# Substitutions in a minibinder against a MarR-type protein

The target was an HTH marR-type domain-containing protein from Micrococcales.

Target sequence: MSTVSDVSPADWELWRDYFRGARELGTALDRRLQDDAGISHPDYMLMLSLWEAPQHSLRTGELAEQLAWEKSRVSHQVSRMEARGLVVRRECETDARGVWVELTPEGSRLLLRATRDHTDAIREWFVDLLDDDEKRALSAIAKRMRATLGTACAEAVPPEAEARTGDAA

Starting binder: GLSAYQRQIVQDVIDLVDEDKENGEKSFAFYAGIVQYFLRKSFSEEERKELLKELLKEFEKWKKR

Modelled complex:
């Protein structure tokens, strides 16, 4: 009860600014991805899921799970992308559990090329706006939100600040 | 060695570097880096090291062309 009544005007403004800023950033990134690579954000997410998987392939059920999409949405998206030569479906005659989706070589190269341009946009419009303290705080906030909500969000954008695993290669 | 799928990754990176040959070193560093990052969940550290060795080998060949 008290939690509902605890949203101050300042906290309301904080939420509004965050929500609108994040939405505008997402819209700008999606537009630039389309302009630079000719693909939509759903195209990119699906291709990234495949690219990260062994053999650049996943079953449609696995794609649905990773993307948090209904299976029918996955099927329709795959059909559109197959028509564009970005992915192919493979059916196993002996495996009744389903259809594999695999990136084509063209799809794989397009994903890598698109990621270069996408990373530049993320650096320009997100990473470069933050100092080290802000990056640290934002990382902690994002982790708390994900833990509280119990849902893994899709990582549509490679976080360069998390390149701790990139261990400065 | 590398599987055919892994060799295709190497070839894709080299092809992309060749598309931007004026910036070959920078381009290679970027694409090799994102490949390493994208594969962190599905490849072991050893598999990623082996892939990187082949990437570097093919990049040296590319530089000599």
């Amino acid at each position: 009860m008290s939690t509902v009544s605890d949203v101050s005007p300042a906290d309301w403004e904080l939420w509004r600014d965050y929500f609108r800023g994040a939405r505008e950033l997402g819209t700008a990134l999606d537009r630039r991805l389309q302009d630079d690579a000719g693909i939509s954000h759903p195209d990119y997410m699906l291709m990234l899921s495949l690219w990260e998987a062994p053999q650049h392939s996943l079953r449609t059920g696995e794609l649905a799970e990773q993307l948090a999409w209904e299976k029918s949405r996955v099927s329709h998206q795959v059909s559109r992308m197959e028509a564009r030569g970005l992915v192919v479906r493979r059916e196993c005659e002996t495996d009744a559990r389903g259809v594999w989706v695999e990136l084509t070589p063209e799809g794989s190269r397009l994903l890598l090329r698109a990621t270069r341009d996408h990373t530049d946009a993320i650096r320009e419009w997100f990473v470069d706006l933050l100092d080290d303290d802000e990056k640290r705080a934002l990382s902690a906030i994002a982790k708390r939100m994900r833990a509280t909500l119990g849902t893994a969000c899709a990582e549509a954008v490679p976080p360069e600040a998390e390149a701790r695993t990139g261990d400065a290669a | 060695g590398l599987s055919a799928y892994q060799r295709q990754i190497v070839q894709d990176v080299i092809d992309l570097v060749d598309e931007d040959k004026e910036n070959g070193e920078k381009s290679f560093a970027f694409y090799a880096g994102i490949v390493q990052y994208f594969l962190r969940k599905s490849f072991s550290e050893e598999e990623r090291k082996e892939l990187l060795k082949e990437l570097l080998k093919e990049f040296e060949k590319w530089k000599k062309r």

All structures and effects described here were computed rather than measured in an experiment.

## E19→L + R40→M

E19→L + R40→M yielded a binder predicted to grip the target far less firmly than the starting design. Binder E19 had formed a salt bridge with target R113, while binder R40 had no steady contact. The variant could not be placed reliably. Losing the charge pair was a plausible cause, though neither substitution was tested alone.

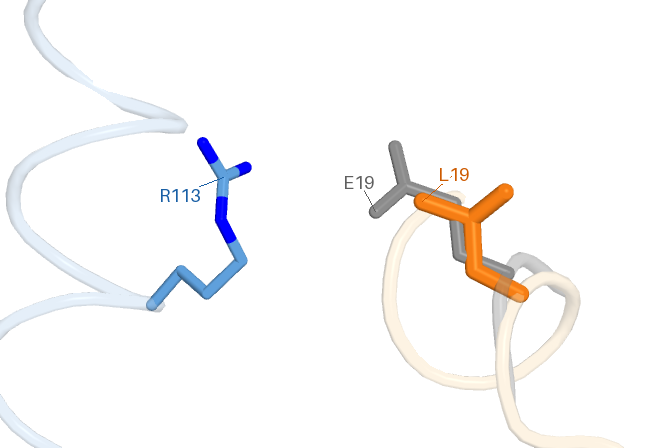
E19→L beside target R113, with the old side chain in gray, the new one in orange and the target in blue. Only one of the repeated predictions is pictured each time, with dashes for its possible hydrogen bonds; only those that persist from model to model count as bonds in the text.

## I9→E + Y37→W

For I9→E + Y37→W, predicted binding was weaker than that of the running best. Binder E9 kept isoleucine's contacts with target W51 and H56 and added a hydrogen bond to H56, but binder W37 lost tyrosine's contact with target P159. The pose shifted, and binder F38 came off target L48 and W51. That lost packing may have outweighed contacts gained elsewhere.

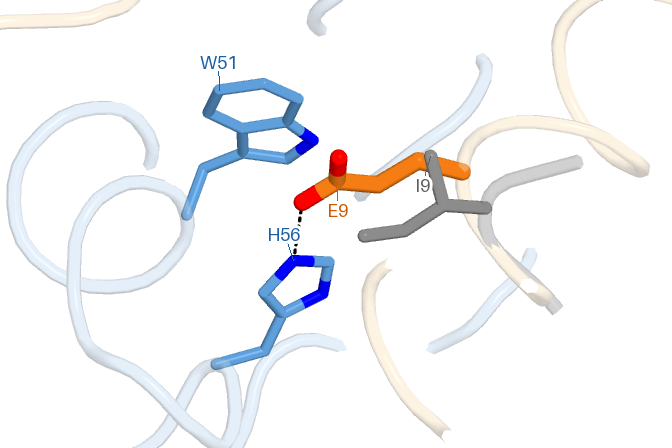
I9→E beside target W51 and H56.

## Y5→N + F30→H

Binding after Y5→N + F30→H was predicted to be reduced. Binder Y5 had rested against target P54, Q55 and H56; asparagine hydrogen-bonded to H56 and the P54 backbone but left Q55. Binder F30 had covered target T115, R116 and T119, whereas histidine reached only R116. The new polar contacts apparently did not replace the broader aromatic packing.

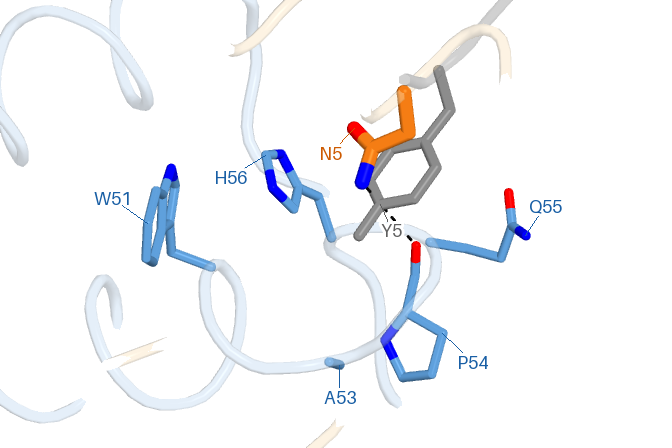
Y5→N with target P54, Q55 and H56.

## I9→V + Y31→S

The I9→V + Y31→S variant lost a great deal of predicted affinity. Binder I9 had touched target W51 and H56, and binder Y31 had lain against target L112 and R116. No reliable pose emerged, but both replacements were smaller and may have left the interface underfilled.

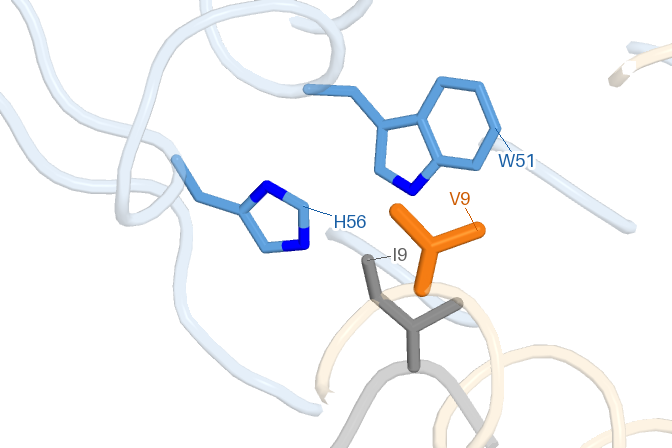
I9→V beside target W51 and H56.

## Y31→K + S42→I

Y31→K + S42→I gave a binder expected to hold the target far less firmly than the running best. Its placement was uncertain. Lysine at binder position 31 would have put a positive charge near target R116, possibly causing repulsion. Isoleucine also removed the hydroxyl through which binder S42 had bonded to the backbone of target E52.

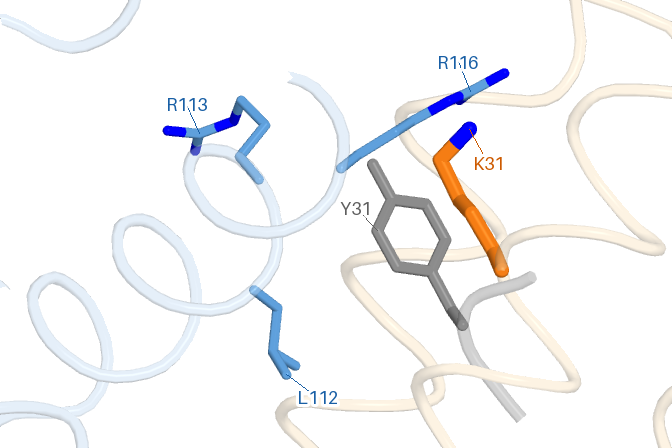
Y31→K laid onto the earlier pose, with target L112, R113 and R116.

## V35→L + K41→R

With V35→L + K41→R, computed binding was far weaker than that of the running best. Binder position 35 touched target W51 before and after, and binder position 41 had no steady partner either way. The contacts did not explain the drop.

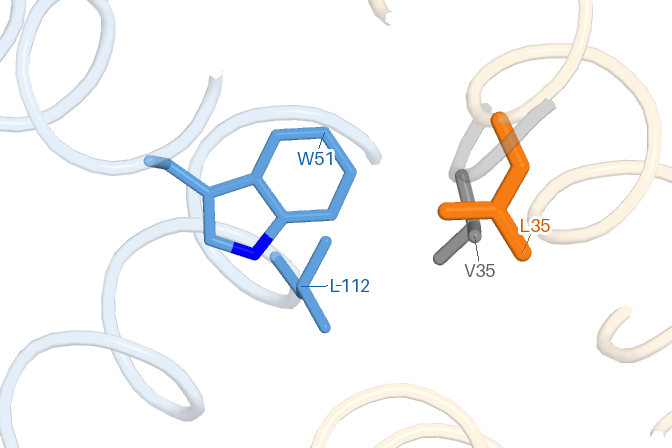
V35→L with target W51 and L112.

## I9→S + F38→M

Modelled binding after I9→S + F38→M was sharply reduced. Binder F38 had nestled among target L48, W51, E52 and T115, and binder I9 had also met W51. Polar serine and flexible methionine may have covered this largely hydrophobic patch poorly, although there was no trustworthy pose to check.

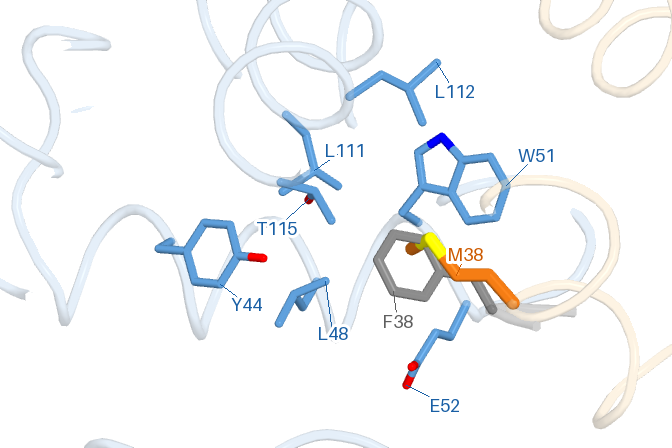
F38→M among target L48, W51, E52 and T115.

## I34→L + S42→L

The I34→L + S42→L variant gained predicted affinity and became the running best. Binder L34 kept the contact with target T115 and also reached L112. Binder L42 gave up serine's hydrogen bond to the target E52 backbone but stayed against P54.

Elsewhere, binder Y31 picked up target R113 and binder V35 picked up target L112, while binder Y5 left target P54. Fuller nonpolar packing probably helped, but neither leucine could be credited alone. Both were carried forward.

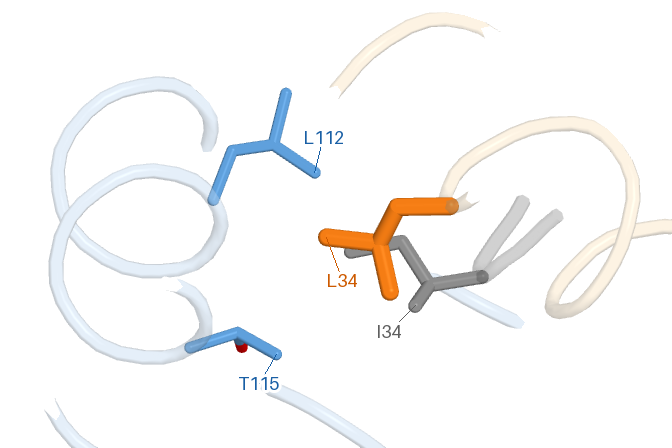
I34→L beside target L112 and T115.

## S27→A + F38→L

S27→A + F38→L yielded a binder predicted to grip more firmly than the running best, and both substitutions were kept. Binder A27 lost serine's hydrogen bond and only grazed target R116. Binder F38 had by then been touching target L48, W51, E52 and L112; leucine retained all but L112. Binder F30 gained contact with target T115.

The contacts offered little explanation. Alanine's preference for helices may have steadied the binder's second helix, or leucine may have fitted better beside the recently changed residues.

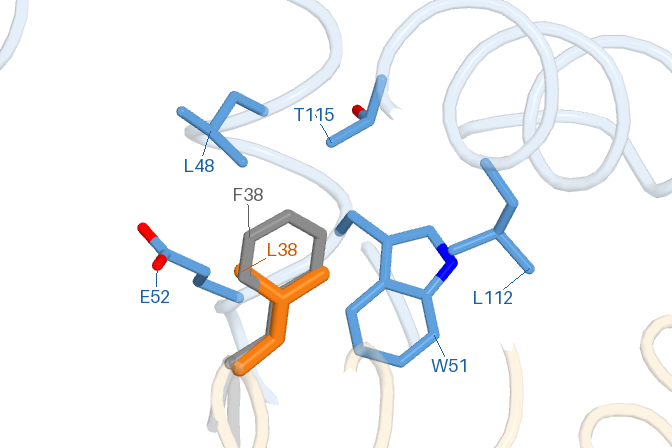
F38→L among target L48, W51, E52 and L112.

## Q36→L + L39→A

For Q36→L + L39→A, predicted binding was on par with that of the running best, which stayed in place. Binder position 36 had no steady contact in either form. Binder A39 lost most of leucine's contact with target W51. New hydrogen bonds from binder Y5 to target H56, and binder K41 leaning on target E52, may have compensated.

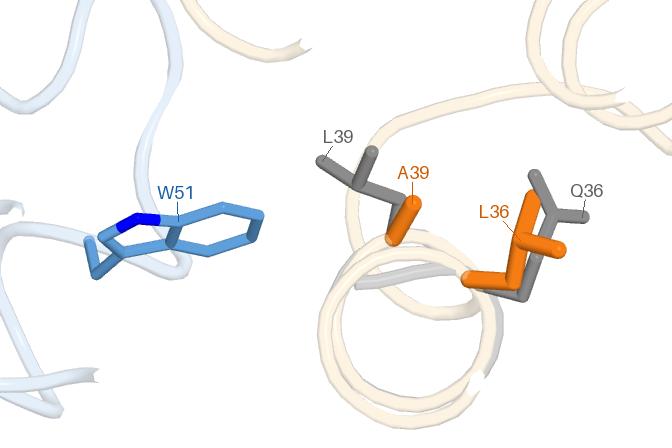
Q36→L + L39→A with target W51.

## F30→W + R40→L

Binding after F30→W + R40→L was computed to be reduced. Binder W30 kept phenylalanine's contacts with target R116 and T119 but lost T115, and binder L40 lost arginine's faint contact with target E52. The bulkier ring may have fitted this helix face less well. A new salt bridge from binder D15 to target R109 did not rescue the variant.

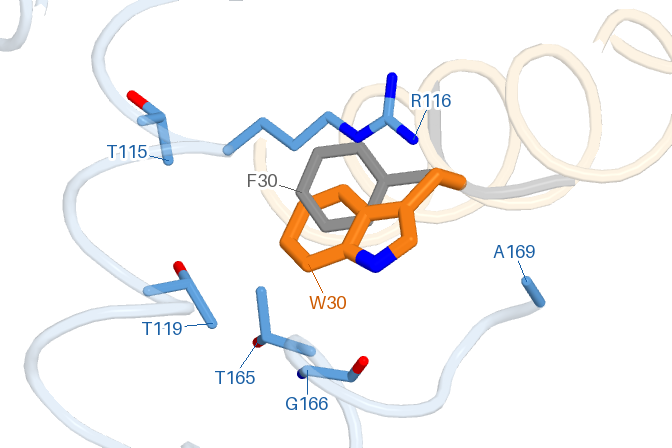
F30→W near target T115, R116 and T119, with the old binder laid onto the new pose.

## I9→V + L42→K

The I9→V + L42→K variant suffered a large loss of predicted affinity. Binder V9 still touched target W51, while binder K42 traded packing against target P54 for a hydrogen bond to the E52 backbone. This suggested that nonpolar contact suited position 42, although I9→V had appeared in an earlier large loss and could have contributed.

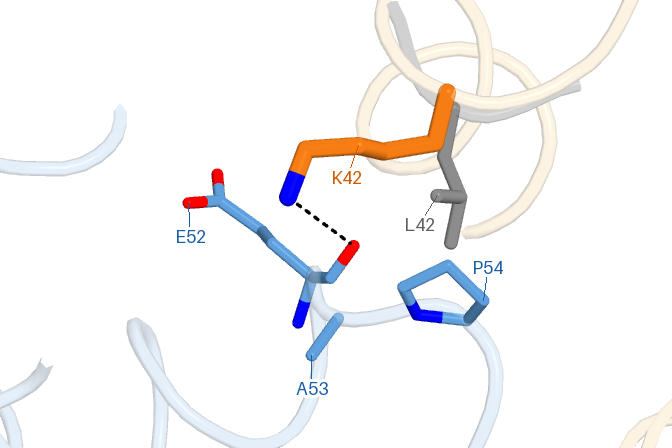
L42→K near target E52, A53 and P54, with the old binder laid onto the new pose.

## D20→T + R40→K

D20→T + R40→K produced a binder modelled to grip far less firmly than the running best. D20, in a binder loop, had formed a salt bridge with target R116, whereas binder R40 had only brushed target E52. No dependable pose was found. Since lysine preserved arginine's charge, removing the aspartate seemed the likelier cause.

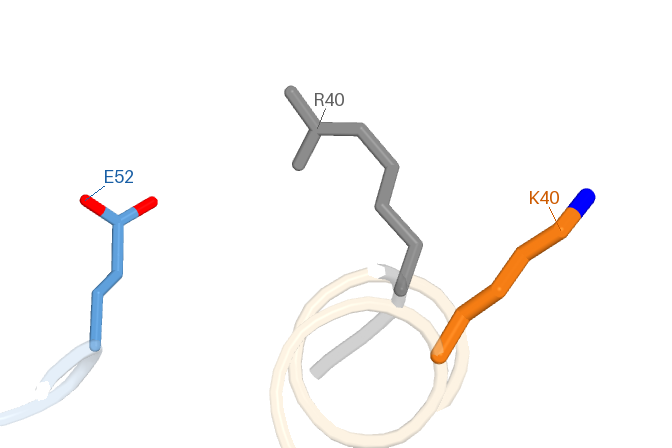
R40→K laid onto the earlier pose, with target E52.

## Y5→M + L16→Y

With Y5→M + L16→Y, expected binding was far weaker than that of the running best. Binder M5 kept target H56 but lost Q55. Binder Y16 hydrogen-bonded to target R113 and the R109 backbone, yet lost leucine's contact with L112. Binder L34 and V35 also came off target L112, so the larger tyrosine may have pried apart the packing there.

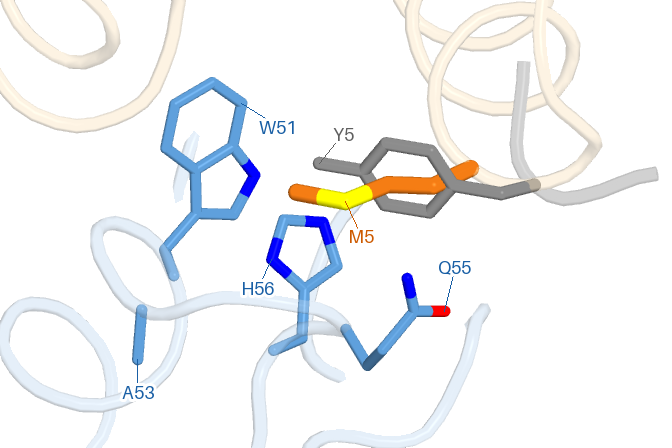
Y5→M near target W51, Q55 and H56.

## F30→Y + L39→Y

Predicted binding after F30→Y + L39→Y was greatly reduced. Binder Y30 kept target R116 but lost T115 and T119. Binder Y39 stayed on target W51 and added a hydrogen bond to H56, while binder I9 lost its contact with W51. Once again, a hydrogen bond seemed poor compensation for lost packing.

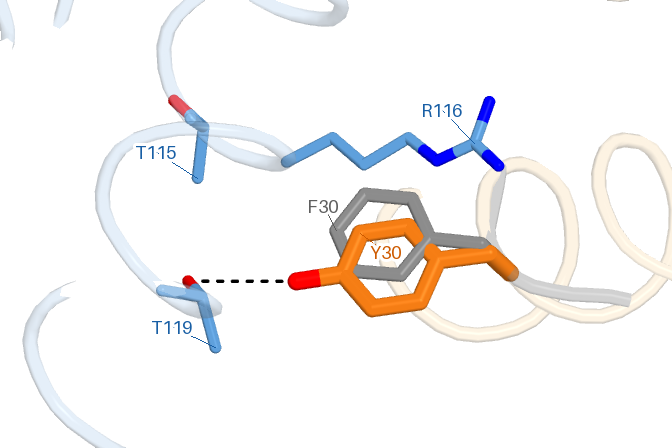
F30→Y near target T115, R116 and T119, with the old binder laid onto the new pose.

## L16→F + L38→M

The L16→F + L38→M variant lost much of its predicted affinity. Binder L16 had sat against target R109, L112 and R113, and binder L38 against target L48, W51 and E52. Without a reliable pose, poor shape matching was only an inference, but an aromatic at 16 and methionine at 38 had each accompanied a large loss before.

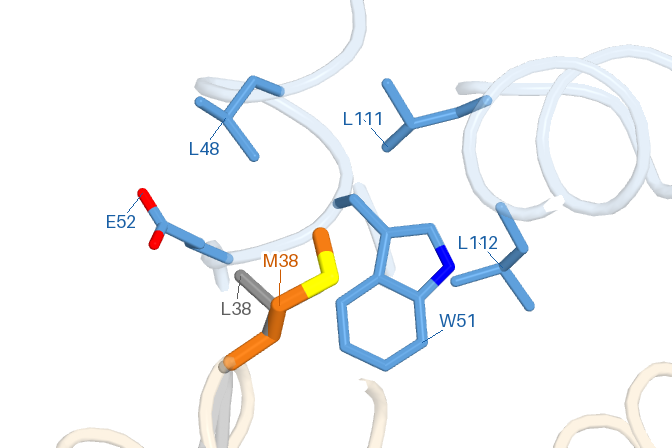
L38→M laid onto the earlier pose, with target L48, W51 and E52.

## What the predictions favored

The overall best design carried S27→A + I34→L + F38→L + S42→L. It was predicted to bind far better than the start, and its interface was modelled with confidence.

Final binder: GLSAYQRQIVQDVIDLVDEDKENGEKAFAFYAGLVQYLLRKLFSEEERKELLKELLKEFEKWKKR

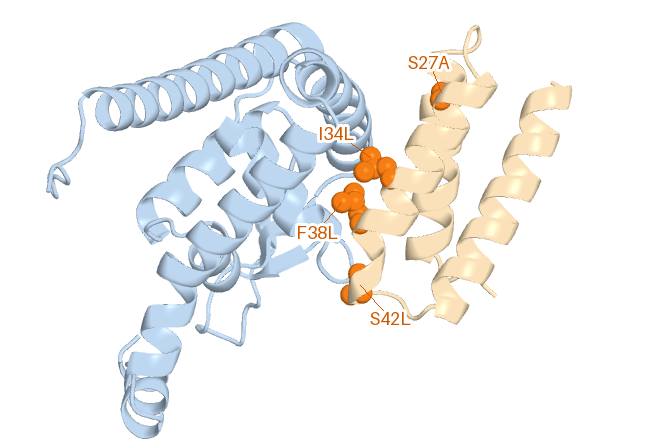
The final complex, with the target in pale blue, the binder in pale orange and the substituted side chains as orange spheres.

The predictions favored an aliphatic center: binder L16, L34 and V35 around target L112, binder I9 and L38 on target W51, and binder L42 against target P54. Binder L39 also met W51, though a variant with alanine there fared about as well.

Around that center, they favored keeping the binder's aromatics: Y5 on target Q55 and H56, Y31 on target L112, R113 and R116, and F30 across target T115, R116 and T119. The binder acids D12, E19 and D20 paired with target R109, R113 and R116, respectively, although D12 was never varied.

Changes to avoid in the binder included neutralizing E19 or D20, replacing F30 or Y31, putting an aromatic at 16 or methionine at 38, and shrinking or charging I9. Extra hydrogen bonds generally did not repay lost packing. Because every substitution came paired with another, these preferences remained inferences about individual positions.